A minibinder against a Roseivivax LuxR-type protein

A binder at this site had to satisfy the backbone hydrogen bonds of an exposed strand, cover the nonpolar surface beside it, and accommodate charges of both signs around the rim. The target was an HTH luxR-type domain-containing protein from Roseivivax, possibly just one domain of it. All structures here were predicted, and the binding outcomes were computed from their interfaces rather than measured.

Target sequence: MATACKTSGSAGILIVDESLILVHAIADAVSRQPDMQGLGRSAPHCIPRDIPTSPPPTIAVLNPLQGDLAPSDLVQHFREDRGVQDLVAYLPQDAACAAHACLRAGFAAVVSRDRSMDKLVTAISTVLADGIYADEQYGPLSDTMIAPEPKAQDPFGLTPREQSVLEGVARGASSKEVARDLGISPKTVETHRARAMRKLGLTARSELVEHSRLNGW

Starting binder, 68 residues: SEEDYIVDVEVRDADGGSFIFRVDYEDDGDEEDLKRRARRFAQSLFPDSEFDLTVRRDSDRFRRRRRR

Here is the predicted structure of the unmutated complex.
Amino acid sequence: MATACKTSGSAGILIVDESLILVHAIADAVSRQPDMQGLGRSAPHCIPRDIPTSPPPTIAVLNPLQGDLAPSDLVQHFREDRGVQDLVAYLPQDAACAAHACLRAGFAAVVSRDRSMDKLVTAISTVLADGIYADEQYGPLSDTMIAPEPKAQDPFGLTPREQSVLEGVARGASSKEVARDLGISPKTVETHRARAMRKLGLTARSELVEHSRLNGW
Amino acid sequence: SEEDYIVDVEVRDADGGSFIFRVDYEDDGDEEDLKRRARRFAQSLFPDSEFDLTVRRDSDRFRRRRRR
């Protein structure tokens, strides 16, 4: 029993991380909120052996990059197997591709680990009110920034634009044709193509065609 | 250091349900730029929904001022 009681109706917030020190720090910060109780579990790949039952948590904060499960599998596991309704991804600043994947998979929030703890608390509050929260650094670029700037600093996946460009190249479209189809400049297509090929470790179109066939696109 | 901005995107689906998609911004965009960026973000996640957007400041001034 904690030495100080929470107010009636506090929501249980499960904190999962491989670092025990970080788990304690986050749980303590969350517990300072009168409507929340931080419940810590140190686990090496997002999946703790057990979860607290007093109170049972409705939200889990975790870093999906610490484990091997896809974001949709994490959502399914926690909802169906653990009774945890909503997930908050607590990610490094350069994980925009992972953050977008998490939101599309049904995570209720994506929060940067490089921002203040107040932002994590705001995200949790938003989720408790049945909302969705995102740090802007994980969003798409503005409409005015379609020039050659690399999208996403995610080393693990393609952005949607990069995917669309590579699909066109794989079917034999020229850069001009892809540019016309996507409504962007040919120079922007070339930038997306080069970045995407580098992410995949490919150097030739024939390799891309094989990759496309093997991955069903 | 500048104030943080929040854009609340009310997302309305075809069934008449709604929820808030909240985006937290650290930099100084003008309101129309922030709405444009948040709308694009929301569209990428909820392509079949309609949006109403509200921009507000999230600063210590609002949390410390008490008048009512």

At the outset, the binder's second strand paired with the target backbone at I132, A134 and E136. Its first helix laid F41 and L45 against a patch formed by target residues including H100, L103, Y138 and P140. Binder D4, D24 and E26 met the target's R115 and K119, while binder R37 and R40 met E136 and D143.

The first design carried R37S/R40Y/S44R, and computed binding went down. On the binder helix, S37 lost the salt bridge to target E136, and Y40 kept contact with P140 but gave up the bridge to D143 and a hydrogen bond to the S142 backbone. R44 also put a positive charge near target R104. Poorer charge matching probably explained the result, and the starting binder remained the current lead.

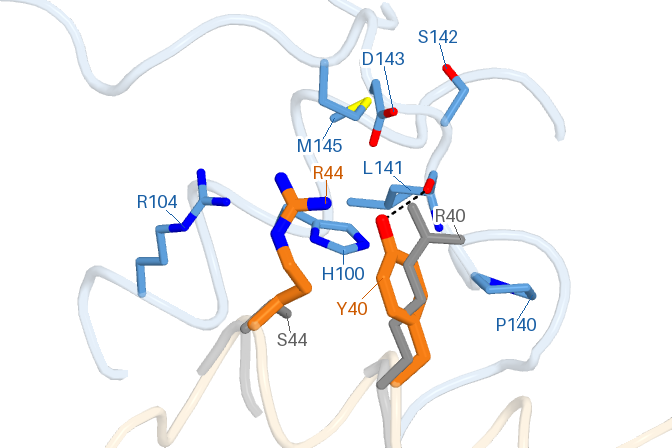
R40Y/S44R near target R104, P140, S142 and D143, with old side chains gray, new ones orange and target residues blue. These views use one predicted model apiece and draw its polar contacts as dashes; the text follows the consensus of the predictions, so the two can differ.

With I20M/V23F, the modelled interface deteriorated sharply. Both positions lay on the pairing strand, where I20 had hydrogen-bonded through its backbone to target I132 and V23 had touched E136. Beta-branched residues favor strands, so replacing both may have loosened this edge, but the variant could not be placed reliably.

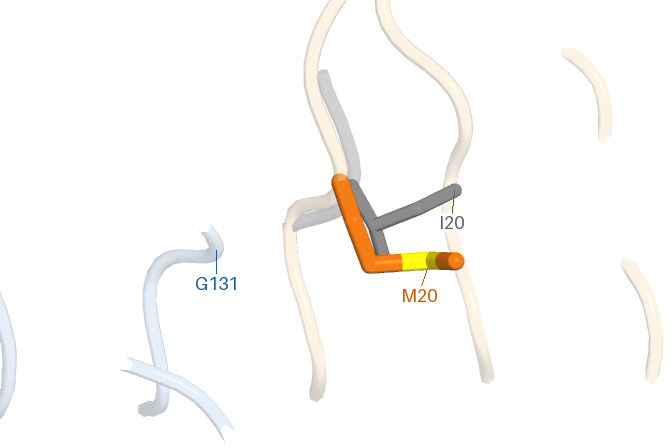
I20M beside target G131.

I20T/D24Y was expected to reduce affinity greatly. Binder D24 had bridged to target R115 and K119 and hydrogen-bonded to Y133. A bulky, neutral tyrosine could not replace those salt bridges, a plausible cause, although the docking was uncertain and position 20 changed too.

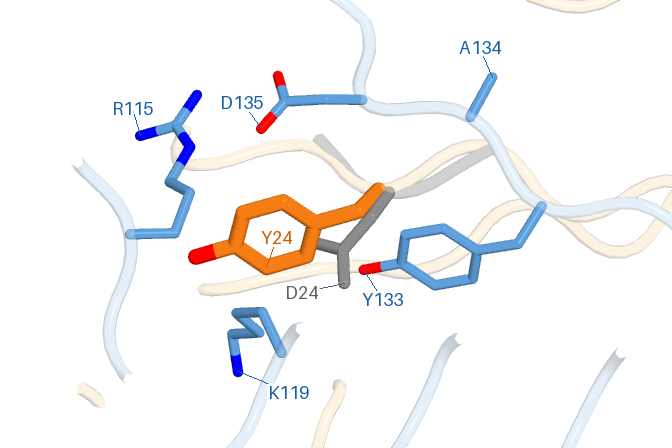
D24Y among target R115, K119 and Y133.

For F41Y/S44P, the predicted effect was neutral, and the edits were not kept. On the helix, Y41 gained a hydrogen bond to the target's D135 backbone but lost L103 and Y138. P44 made no lasting contact where serine's backbone had bonded to R104, and binder R40 lost its bridge to D143. The new bond may have offset these losses.

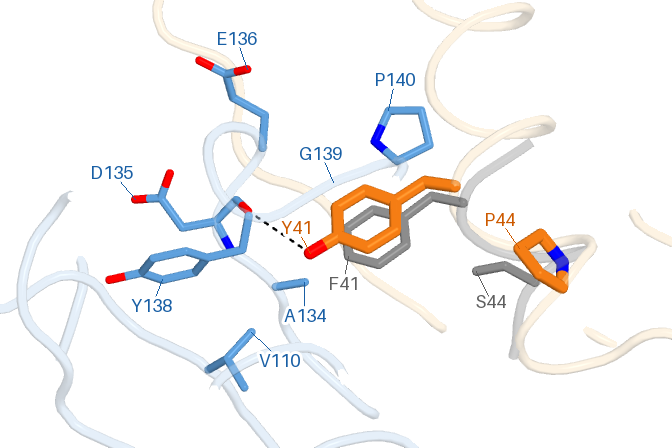
F41Y/S44P near target A134, D135, Y138 and P140.

The modelled interface improved with F41W/S44Q. W41 retained the phenylalanine's partners and extended to target D135 and E136. Q44 kept the backbone bond to R104 while reaching P140 and hydrogen-bonding to the L141 backbone. A broader ring and a longer polar side chain apparently covered this patch well enough to outweigh the loss of the binder's R37 and R40 salt bridges. The pair entered the current lead together.

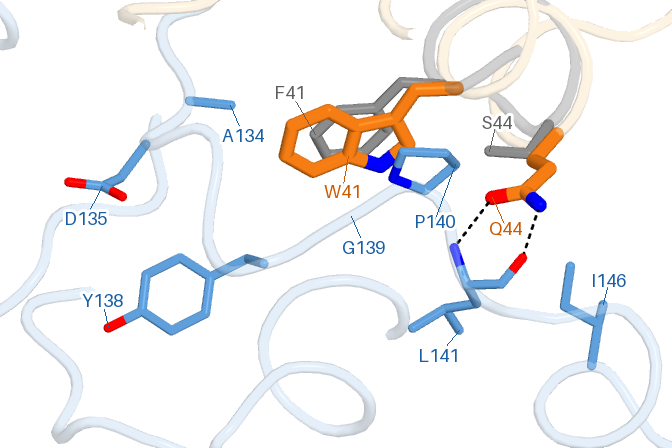
F41W/S44Q against target D135, Y138, P140 and L141.

Computed binding fell when E2V/D4Y/Q44S was applied to that lead. Position 2 stayed clear of the target, but Y4 lost the aspartate's bridge to K119, and S44 lost all of the glutamine's contacts. Either loss could have mattered, so this reversion did not isolate the value of Q44.

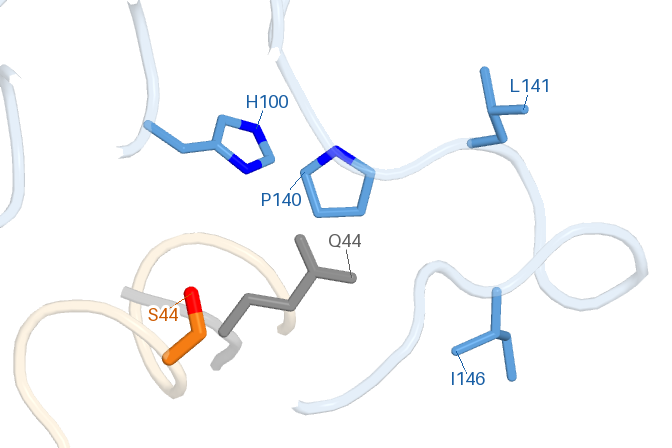
Q44S near target P140, L141 and I146.

F21Y/E26Q/R37Y had a strongly negative predicted effect. Strand residue F21 had rested on target I132 and A134, loop residue E26 had bridged to R115, and R37 had only grazed E136 and P140. A hydroxyl in a nonpolar contact and a neutralized acid were both plausible liabilities, but no trustworthy complex emerged to distinguish them.

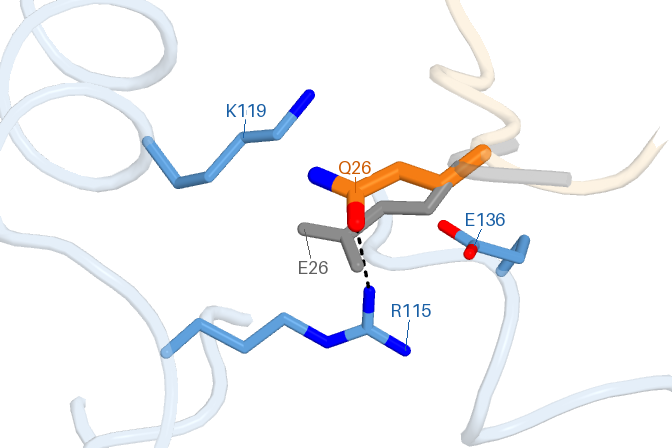
E26Q near target R115 and K119.

After I20T/W41M, computed binding dropped steeply. T20 preserved the backbone bond to target I132, whereas M41 gained H100 but lost L103, D135 and E136. A slim, flexible chain probably filled the patch less well than tryptophan, though I20T had now appeared in two unfavorable designs and could have shared the responsibility.

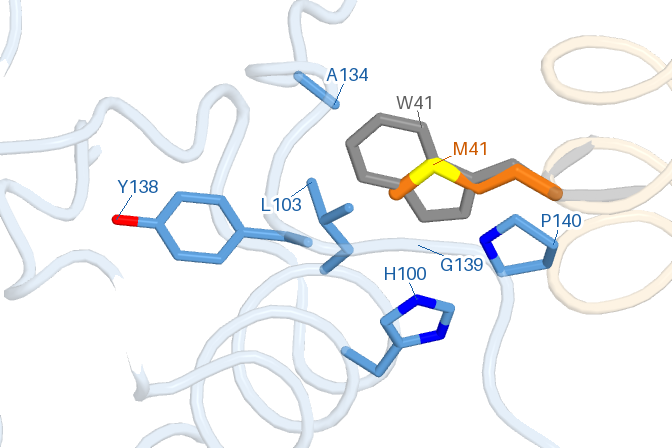
W41M among target H100, L103, Y138 and P140, with the old binder laid onto the new pose.

E2I/V23L/R68M was expected to reduce affinity. Binder positions 2 and 68 made no persistent target contact before or after. On the strand, L23 touched target A134 instead of E136, and binder R37 regained its bridge to E136. Leucine may have suited the strand less than valine, but the contacts offered no clear explanation.

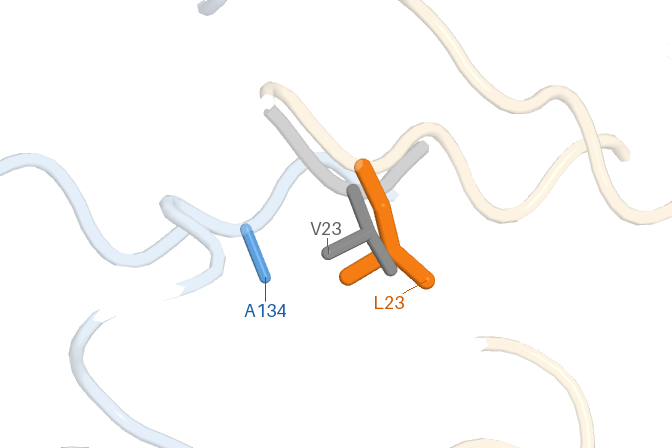
V23L beside target A134, with the old binder laid onto the new pose.

S18T/F21L/R22A was expected to enhance affinity. All three edits lay on the pairing strand, with position 18 remaining off the target. L21 kept I132 but lost A134, and A22 shed the arginine's contacts with T126 and Y133 while retaining the backbone bonds to I132 and A134. Binder L45 gained contact with H100 as F46 left I132. Smaller side chains perhaps let the strand and helix settle more comfortably, though no single edit could be credited. This design became the current lead.

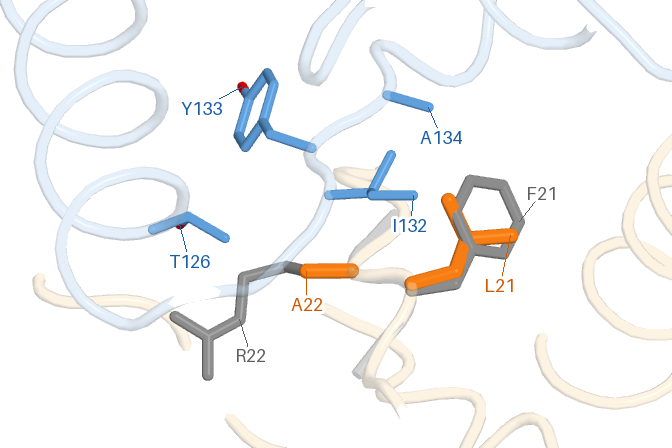
F21L/R22A near target T126, I132, Y133 and A134.

The predicted effect of T18I/F19L/V23A was strongly negative. In the lead, binder F19 had covered target I132 and V23 had touched E136, while T18 made no regular contact. Shrinking positions 19 and 23 may have removed support from the paired strand, although the variant's placement was too doubtful to tell.

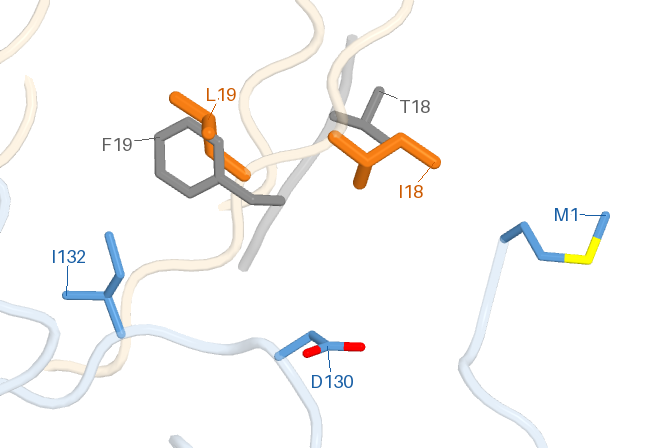
T18I/F19L near target D130 and I132, with the variant laid onto the earlier design's pose.

D24E/D58Y/R63Y sent computed binding far down. E24 reproduced the aspartate's contacts, including the bridge to target K119. In a binder loop, Y58 traded its own K119 salt bridge for nonpolar contact and a hydrogen bond to T122, while Y63, on the second helix, merely brushed S125 and T126. The lost charge pair may have contributed, but the contacts hardly accounted for so large a fall.

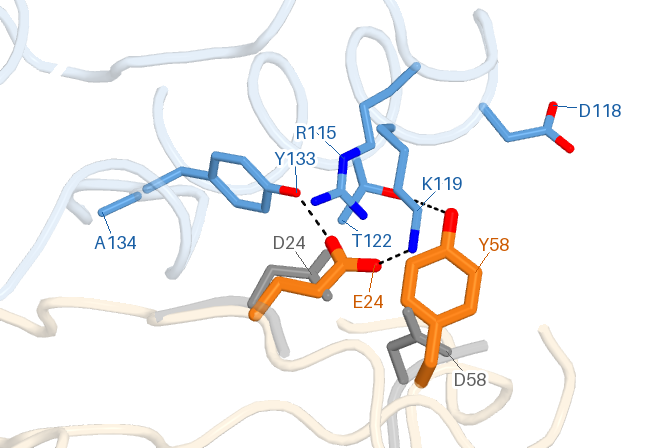
D24E/D58Y near target K119, T122 and Y133.

The modelled interface deteriorated with L34F/E50R. Neither binder position, on the first helix and third strand respectively, had a stable target contact in either form. Any cause was presumably indirect, perhaps through the binder's own packing or charge.

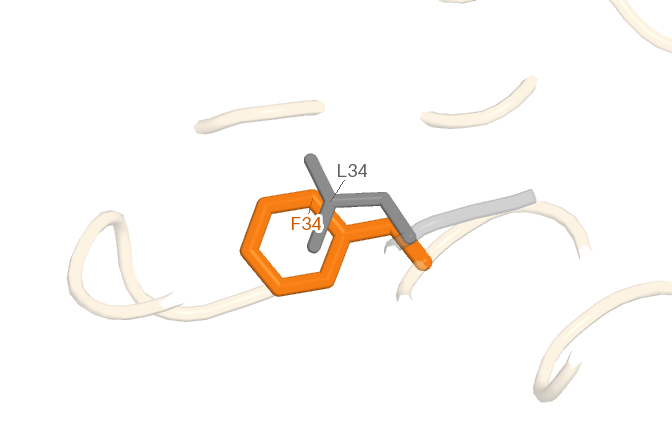
L34F, with no target residue close enough to be drawn.

R40E/Q44E was expected to cost a great deal of affinity. Binder R40, which again bridged to target D143 in the current lead, became an acid close to that same aspartate. E44 added hydrogen bonds to S142 but lost I146. Charge repulsion likely outweighed the new bonds.

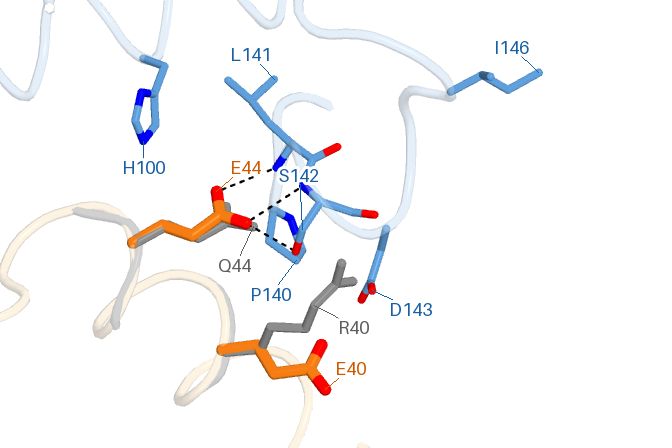
R40E/Q44E near target L141, S142, D143 and I146.

With I20H/L21K/L45R, computed binding declined sharply, and the model found no dependable docking arrangement. Binder I20 and L21 had engaged target I132, while L45 had lain against H100, L103 and R104. Replacing the leucines with cations probably meant burying charge, with possible repulsion from R104 as well.

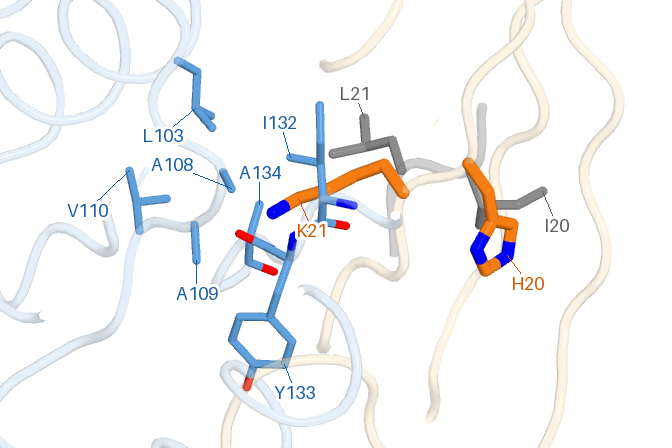
I20H/L21K near target L103, I132 and A134, with the variant laid onto the earlier design's pose.

Q44M/P47D made the modelled interface deteriorate markedly. M44 still touched target P140, and gained H100 and a backbone bond to R104, but it lost I146 and the hydrogen bond to L141. In the following loop, D47 lost the proline's faint contact with R104, and binder L45 left H100. The missing polar side chain may have mattered, as may the loss of proline's rigidity.

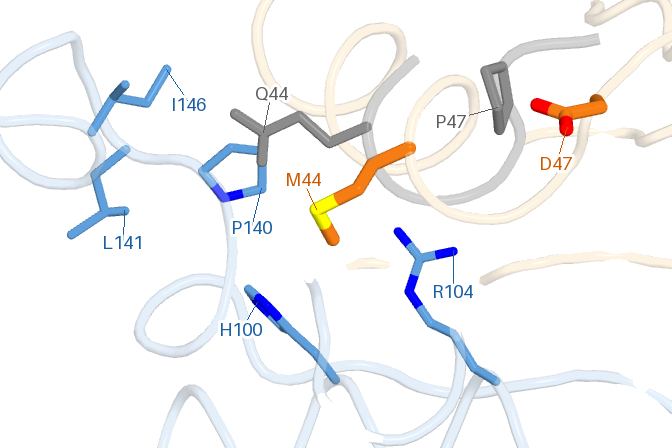
Q44M/P47D near target H100, R104, P140 and L141.

The best design overall combined F41W/S44Q with S18T/F21L/R22A. Its interface was confidently modelled, and its computed binding was far above that of the start.

Final binder: SEEDYIVDVEVRDADGGTFILAVDYEDDGDEEDLKRRARRWAQQLFPDSEFDLTVRRDSDRFRRRRRR

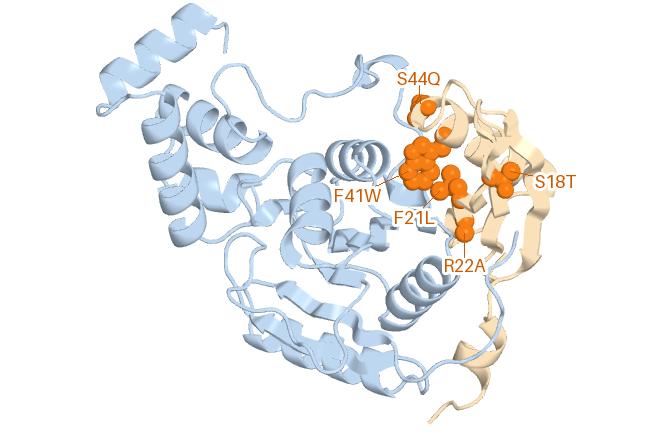
The final complex, with the target pale blue, the binder pale orange and side chains that differ from the start as orange spheres.

For this target, the predictions favored a strand paired through binder positions 20, 22 and 24 with target I132, A134 and E136. Along it they favored nonpolar F19 and L21 over I132 and beta-branched I20 and V23, while alanine sufficed at 22. On the helix, they favored a large aromatic at 41 against Y138 and P140, a long, neutral hydrogen-bonding side chain at 44 reaching L141, and leucine at 45 beside L103. At the rim, they favored acids at binder positions 4, 24, 26 and 58 facing R115 and K119, and arginine at 40 facing D143. Because the edits always came in groups, these individual preferences remained inferences. The predictions argued against placing like charges near R104 or D143, putting charge into the nonpolar contacts, and trading the acids for tyrosines.